The starting design, a 79-residue minibinder, lay with its first strand paired against a strand of its target, an archaeal polymerase nucleotidyl transferase domain-containing protein.

Target sequence: MRENEALSYEDVRDVMERLRDKLRGKVREAYIIGSVAGGYAIRGESDLDLLIVPEGSSKGLFNLMREEVYLLLDRGLSLDLIVADNETYSHLIKEARKRGIRLI

Starting sequence: MPKLIALIAMPLPPDVAKKLRKSVSDEEVKEIFEEAKERGYELVKKNPNFKEFLKKIKKATIEVFLDKEREALIIEIEV

This is the structural model for those sequences.
């Protein structure tokens, strides 16, 4: 894989650190999942995938992380966010704990 | 009581973004937004992270917003 085509955590570390600081104390868990966490993400083809386990309500979550979403968009990156608020998502939460990059 | 269950933020496709930059009227912008919205719906339906979950959720609302300044779509999925 050519170095300019890879998309890794290092490419978004600064944005993810900002997000972690904002989410601390507001959500139970947060992870990068998908191809970035798996090490096979490709710029221009792969999204940044996030999974958030909320602490109670997910109301206002986008407003809280809006600046970080915009920073990703400014870099030409797409974001997929899953809000895993109940047992329907238990499989995704288990996968995130095993294979994700933990933010919270 | 709608609650956010997913969010997608993505740049507009280059051809759509180019049309947006050339637009001079609200009518042109509305047409561009409808084209972008249709592409956004297709991407949600094809997305492996959401495809199987959307089949299981009986009452999901998909809201699509255009950020003209960033030339991007914000797609919210709520129940």

The backbones of binder Ile5, Leu7 and Ala9 formed hydrogen bonds with target Val83, Leu81 and Leu79, respectively. On one side of this pairing, binder Leu7, Ala9, Ala72 and Ile74 met a hydrophobic surface that included target Phe62 and Leu73. On the other, binder Asn47, Asn49 and Phe50 covered target Asp80 and Ile82. All structures and effects described here came from comparing computed models, and none was measured.

## Step 1: positions 9 and 70

In p.Ala9Ile + p.Arg70Trp, the binder gave up an alanine resting on target Leu73 and an arginine that lay against target Tyr70 and formed a salt bridge with Asp74. The variant was predicted to perform far worse than the parent sequence. No reliable bound structure emerged. Crowding by the larger side chains or loss of the charge pair may have contributed.

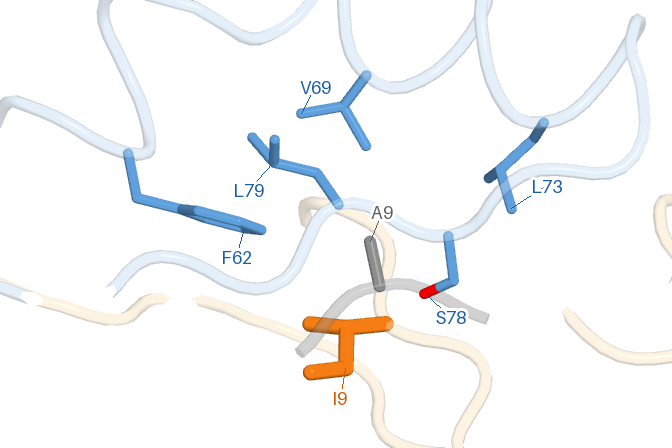
The p.Ala9Ile replacement near target Phe62, Leu73 and Leu79, with the old side chain gray, the new one orange and target residues blue. In every panel, a dashed line is a polar contact in that particular model; the text follows the consensus of the predictions, so the two can differ.

## Step 2: positions 11 and 67

The pair p.Pro11Gln + p.Asp67His replaced a proline nestled against target Gly76 and Ser78 and an aspartate that grazed target Tyr70. Modelled binding was much weaker than that of the parent sequence. The binder could not be placed with confidence. Proline restrains the backbone, so its removal may have loosened the end of the strand.

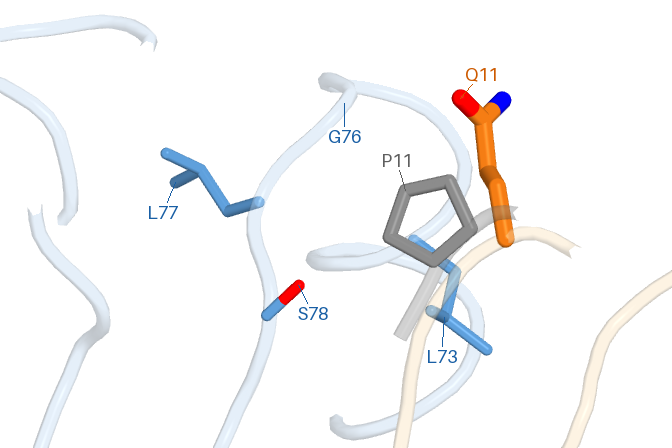
The p.Pro11Gln replacement beside target Leu73, Gly76 and Ser78.

## Step 3: positions 8 and 9

With p.Ile8Val + p.Ala9Ser, the changes fell on an isoleucine lightly touching target Leu79 and Asp80 and the alanine on target Leu73. According to the prediction, they made the binder far worse at holding the target. The bound position was uncertain. A serine hydroxyl probably suited this hydrophobic surface poorly, although the valine could have shared responsibility.

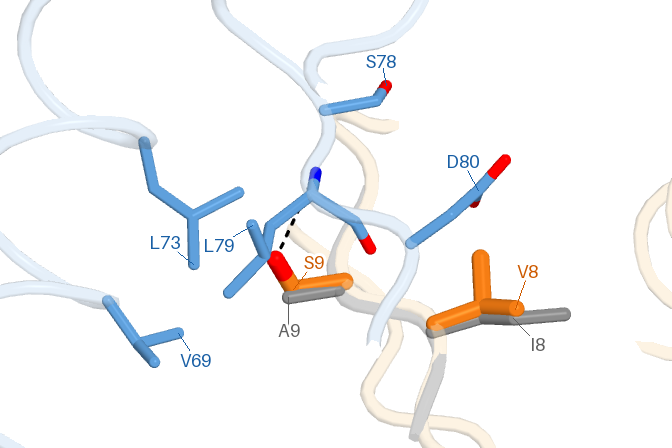
The p.Ile8Val and p.Ala9Ser replacements near target Leu73, Leu79 and Asp80.

## Step 4: positions 5 and 10

The combination p.Ile5Arg + p.Met10Phe altered a residue paired by its backbone with target Val83 and another that brushed target Leu73 and Ser78. For predicted binding, it was very harmful. No dependable complex was obtained, so contacts could not explain the loss.

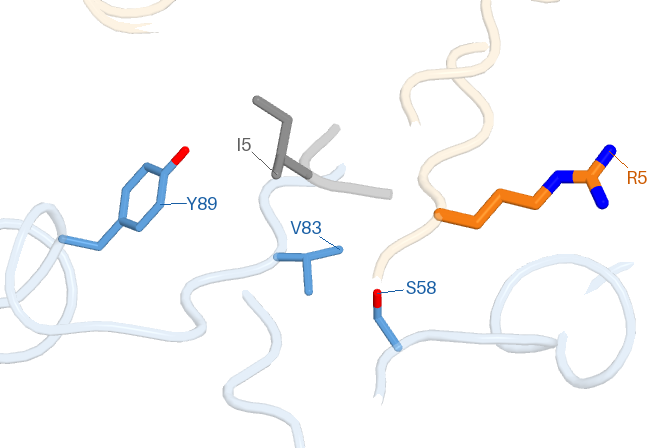
The p.Ile5Arg replacement, laid onto the parent's pose, near target Ser58, Val83 and Tyr89.

## Step 5: positions 4 and 57

In p.Leu4Phe + p.Ile57Val, the original leucine touched target Val83 and made a backbone hydrogen bond to Ser58, while the isoleucine had no lasting target contact. The variant performed worse than the parent sequence in the model. Binder Phe4 reached target Val83 and Ala84 but lost the Ser58 bond, perhaps because the ring sat differently. Binder Val57 stayed clear of the target.

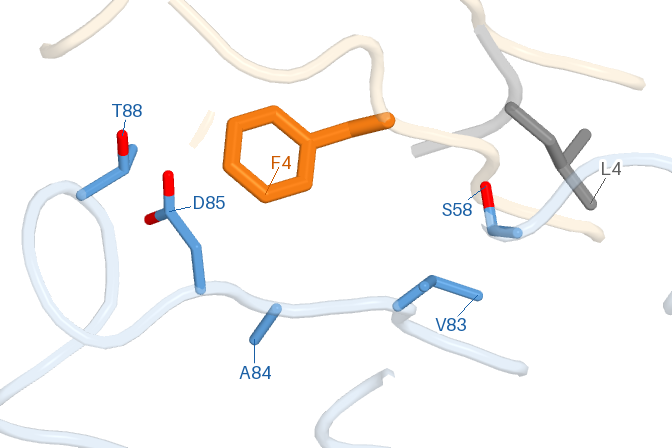
The p.Leu4Phe replacement among target Ser58, Val83 and Ala84.

## Step 6: positions 3 and 7

The replacements p.Lys3Tyr + p.Leu7Val removed a lysine salt-bridged to target Asp85 and a leucine lying on target Phe62 and Leu81. Computed binding fell far below that of the parent sequence. No convincing pose remained. Tyrosine lacked the charge and valine had less reach, and either could have mattered.

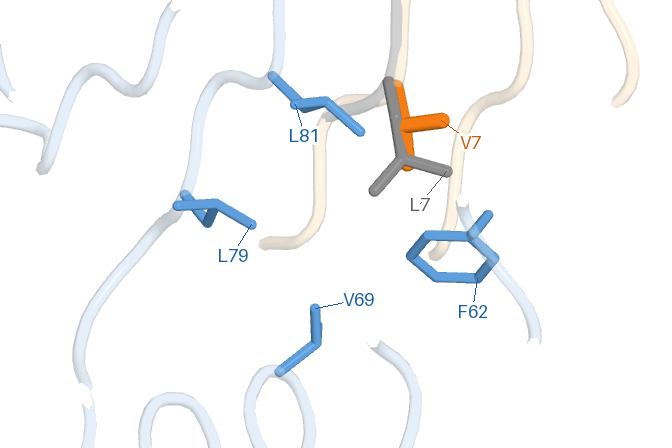
The p.Leu7Val replacement facing target Phe62 and Leu81.

## Step 7: positions 7 and 8

The pair p.Leu7Ile + p.Ile8Asn changed the same leucine and the isoleucine skimming target Leu79 and Asp80. The prediction showed a binder much less able to hold the target. Its placement was unresolved. Asparagine favors strands less than isoleucine does and may have unsettled the pairing.

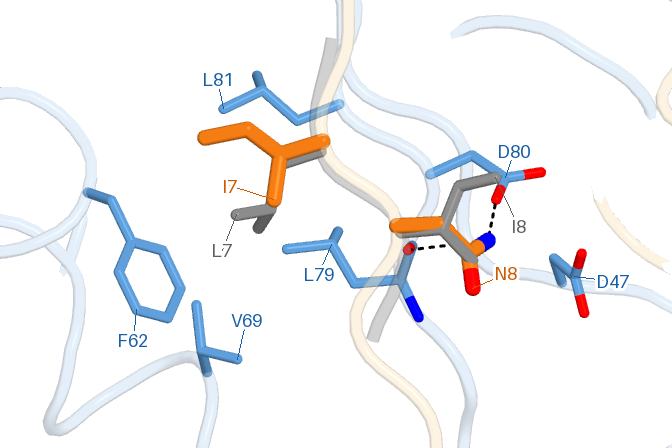
The p.Leu7Ile and p.Ile8Asn replacements near target Phe62, Asp80 and Leu81.

## Step 8: positions 9 and 72

In p.Ala9Val + p.Ala72Thr, both original alanines rested on target Leu73. For modelled binding, the pair was beneficial. Binder Val9 kept the backbone bond to target Leu79 and fitted against Phe62, Val69 and Leu79, while binder Thr72 met target Tyr70. Binder Leu7 gained target Leu79 and binder Asp67 hydrogen-bonded to target Tyr70, although binder Pro11 drew away from target Gly76 and Ser78.

These small, branched, strand-favoring residues probably filled the hydrophobic surface better, though their separate shares were unknown. The variant became the parent sequence.

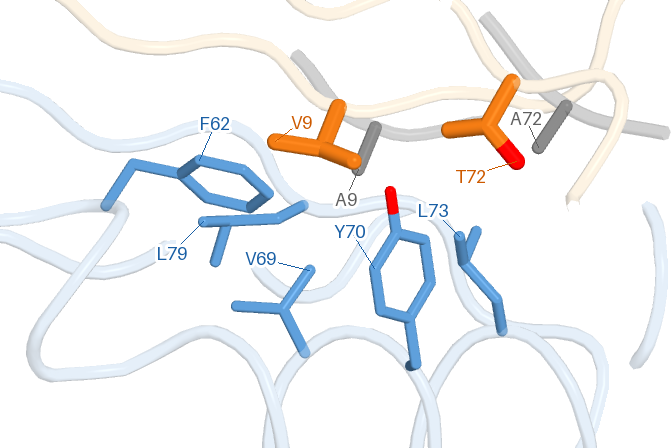
The p.Ala9Val and p.Ala72Thr replacements against target Phe62, Val69, Tyr70 and Leu79.

## Step 9: positions 9 and 72

Next, p.Val9Ser + p.Thr72Ala replaced the valine on target Phe62, Val69 and Leu79 and the threonine on target Tyr70. The variant was predicted to perform far worse than the parent sequence. Both residues settled on target Leu73, and the neighboring contacts reverted to their starting arrangement. The backbone bond to target Leu79 survived, suggesting that strand pairing needed support from side-chain packing.

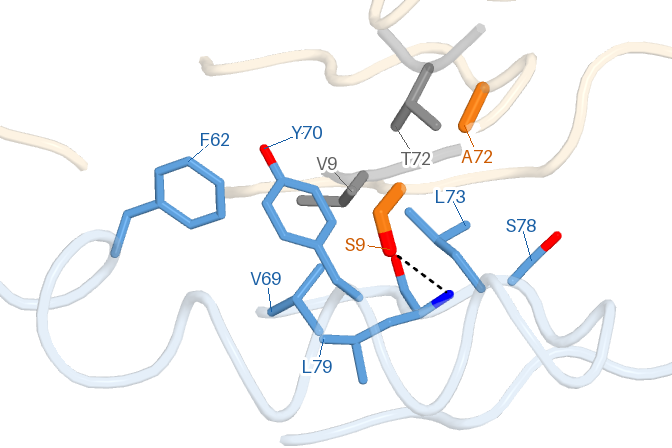
The p.Val9Ser and p.Thr72Ala replacements near target Val69, Tyr70 and Leu73.

## Step 10: positions 5 and 11

With p.Ile5Phe + p.Pro11Glu, the binder lost the isoleucine paired with target Val83 and a proline now only grazing target Leu73 and Ser78. Expected binding was weaker than that of the parent sequence. The new residues made the same contacts as the old, leaving the decline unexplained.

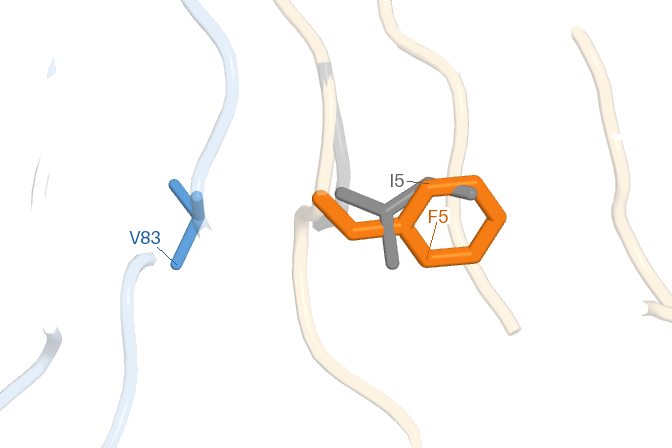
The p.Ile5Phe replacement beside target Val83.

## Step 11: positions 5 and 7

The combination p.Ile5Val + p.Leu7Ile again changed the partner of target Val83, together with the leucine on target Phe62, Leu79 and Leu81. According to the prediction, the binder was about as good at holding the target as before. Both backbone pairings persisted, and binder Ile7 traded target Leu79 for Leu61. Similar aliphatic side chains appeared to be tolerated, but the parent sequence was kept.

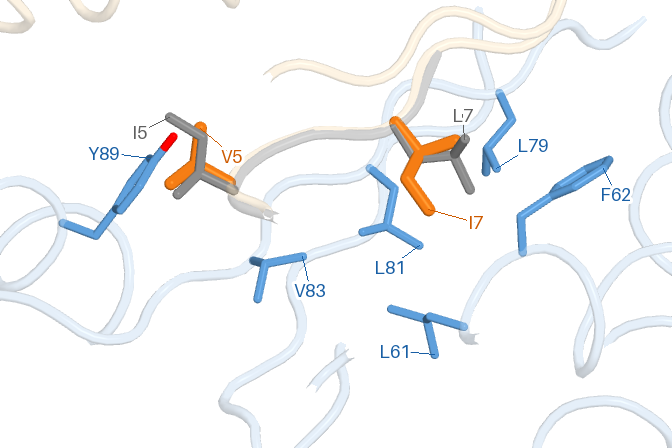
The p.Ile5Val and p.Leu7Ile replacements near target Leu61, Phe62, Leu81 and Val83.

## Step 12: positions 6 and 10

In p.Ala6Gly + p.Met10Gln, the alanine had only slight contact with target Leu81, as did the methionine with target Leu73 and Ser78. For computed binding, the pair was beneficial. Both positions stayed peripheral, but binder Pro11 now rested on target Leu73. A subtle adjustment of the strand was possible, though the contacts explained little. Both replacements were carried forward in the new parent sequence.

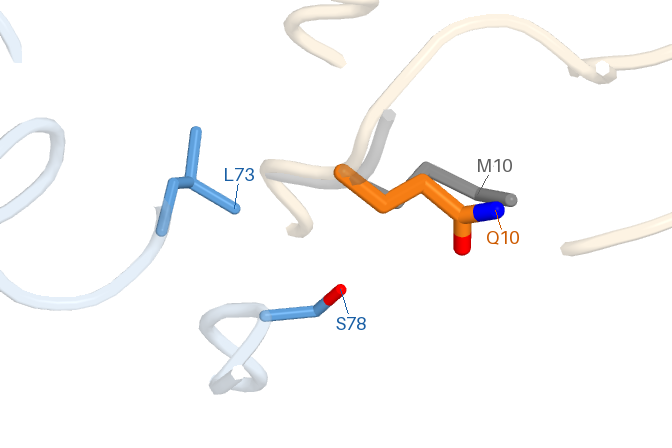
The p.Met10Gln replacement near target Leu73 and Ser78.

## Step 13: positions 8 and 56

The pair p.Ile8Lys + p.Lys56Phe replaced the isoleucine brushing target Leu79 and Asp80 and a helix lysine without persistent target contact. In the model, the variant performed far worse than the parent sequence. Binder Lys8 formed a salt bridge with target Asp47, and binder Phe56 stayed off the interface. Binder Leu4 exchanged its packing on target Ser58 and Leu61 for a backbone bond to Ser58, hinting that the strand had shifted.

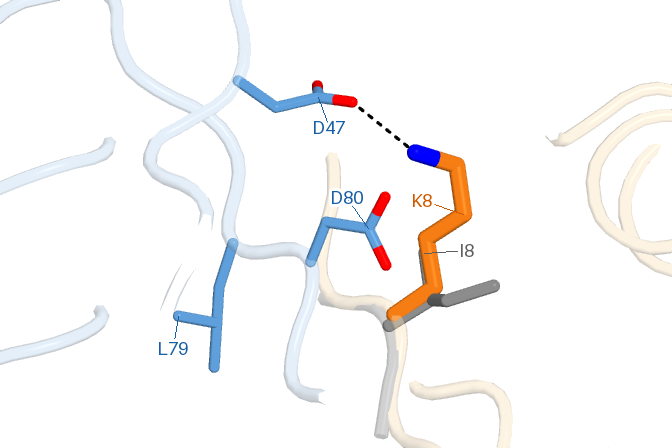
The p.Ile8Lys replacement near target Asp47 and Asp80.

## Step 14: positions 8 and 47

In p.Ile8Lys + p.Asn47Phe, the same isoleucine was replaced along with an asparagine hydrogen-bonded to target Asp80. Predicted binding was much weaker than that of the parent sequence. Binder Lys8 paired with target Asp47 and Asp80, and binder Phe47 lay over target Asp80 and Ile82. Binder Asn49 lost its own bond to that aspartate, and binder Pro11 left target Leu73. Covering a carboxylate with a ring in place of hydrogen-bond donors was probably costly.

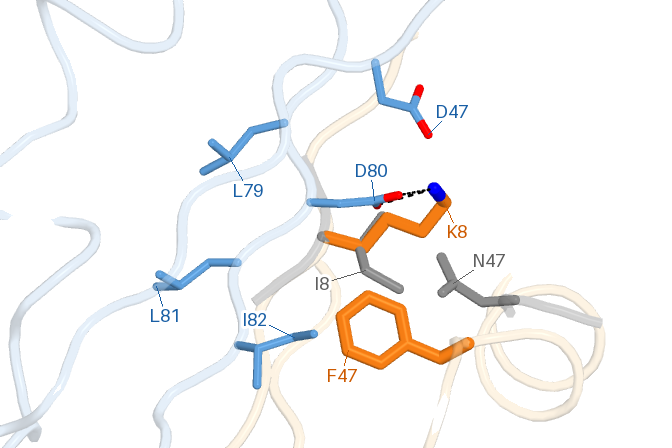
The p.Ile8Lys and p.Asn47Phe replacements around target Asp47, Asp80 and Ile82.

## Step 15: positions 8 and 61

The combination p.Ile8Lys + p.Thr61Glu changed the isoleucine near target Leu79 and Asp80 and a threonine with no regular target contact. The prediction showed a binder worse at holding the target. Binder Lys8 bridged target Asp47 and Asp80, while binder Glu61 remained apart. Binder Phe50 gained target Leu81, but binder Leu4 lost its packing on target Ser58 and Leu61, and binder Leu7 left target Leu79. These losses may have outweighed the charge pairs.

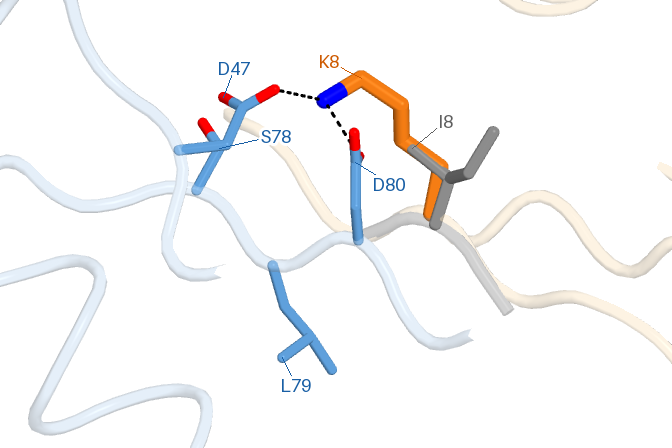
The p.Ile8Lys replacement beside target Asp47, Leu79 and Asp80.

## Step 16: positions 8 and 55

With p.Ile8Lys + p.Lys55Glu, that isoleucine was exchanged alongside a helix lysine that made no steady contact with the target. For modelled binding, the pair was harmful. The salt bridges and packing losses of step 15 recurred, and binder Glu55 stayed away from the target. Lysine at binder position 8 had now fared poorly with four different partners, which implicated it, although it was never tested alone.

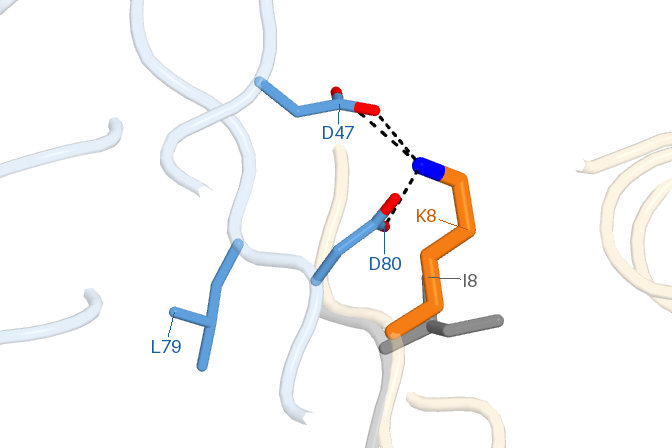
The p.Ile8Lys replacement facing target Asp47 and Asp80.

## Step 17: positions 7 and 70

The replacements p.Leu7Ile + p.Arg70Met altered the leucine on target Phe62, Leu79 and Leu81 and the arginine engaging target Tyr70 and Asp74. The variant was predicted to perform on par with the parent sequence, which was retained. Binder Ile7 kept target Phe62 and Leu81, and binder Met70 still lay against target Tyr70. The salt bridge thus seemed dispensable, and the tolerance of isoleucine pointed toward the asparagine as the problem in step 7, albeit in a different parent.

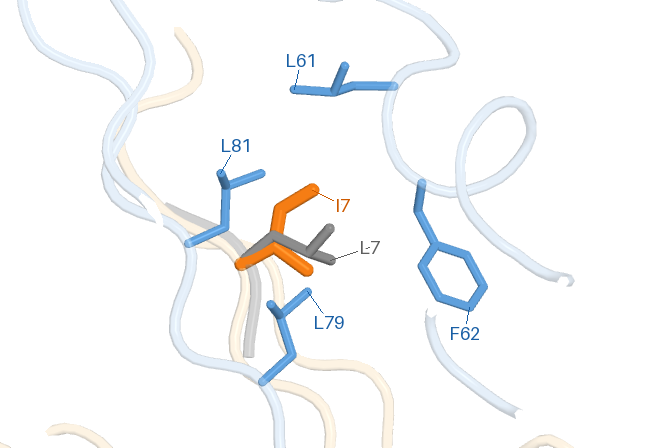
The p.Leu7Ile replacement among target Phe62, Leu79 and Leu81.

## Step 18: positions 9 and 74

In p.Val9Ser + p.Ile74Phe, the original valine lay on target Phe62, Val69 and Leu79, and the isoleucine on target Phe62. Computed binding was far weaker than that of the parent sequence. Binder Ser9 hydrogen-bonded to the backbone of target Leu79 but lost the valine's packing, and binder Leu4 and Leu7 also shed contacts. Binder Phe74 spread across target Phe62, Val69 and Tyr70, apparently without compensating.

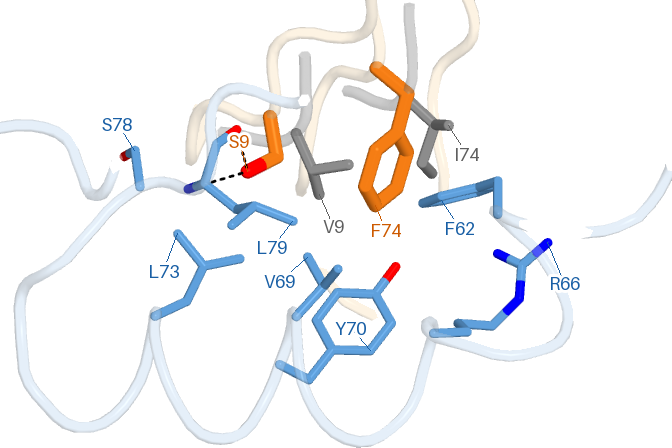
The p.Val9Ser and p.Ile74Phe replacements near target Phe62, Val69, Tyr70 and Leu79.

## The resulting design

The best design, from step 12, carried p.Ala6Gly + p.Ala9Val + p.Met10Gln + p.Ala72Thr. It was predicted to bind far better than the starting design, with a confidently modelled interface.

Final sequence: MPKLIGLIVQPLPPDVAKKLRKSVSDEEVKEIFEEAKERGYELVKKNPNFKEFLKKIKKATIEVFLDKERETLIIEIEV

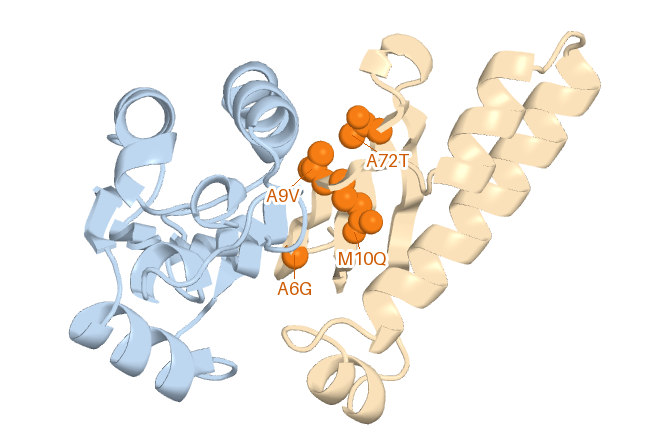
The whole final complex, with the target pale blue, the binder pale orange and side chains differing from the start as orange spheres.

The predictions favored a binder strand paired through positions 5, 7 and 9 with target Val83, Leu81 and Leu79, supported by aliphatic side chains: leucine at 4, isoleucine or valine at 5, leucine or isoleucine at 7, and valine at 9. Binder positions 7, 9 and 74 together covered target Phe62. Target Tyr70 was well served by binder Thr72, Asp67 and a long side chain at 70, charged or not. Across the strand, the favored arrangement kept binder Asn47 and Asn49 as donors to target Asp80, with binder Phe50 on target Ile82.

The predictions disfavored variants with serine at binder position 9, a replacement for binder Ile8 or Pro11, or a new aromatic ring, although all these changes came in pairs. Overall, they favored close hydrophobic packing along the paired strand over additional salt bridges.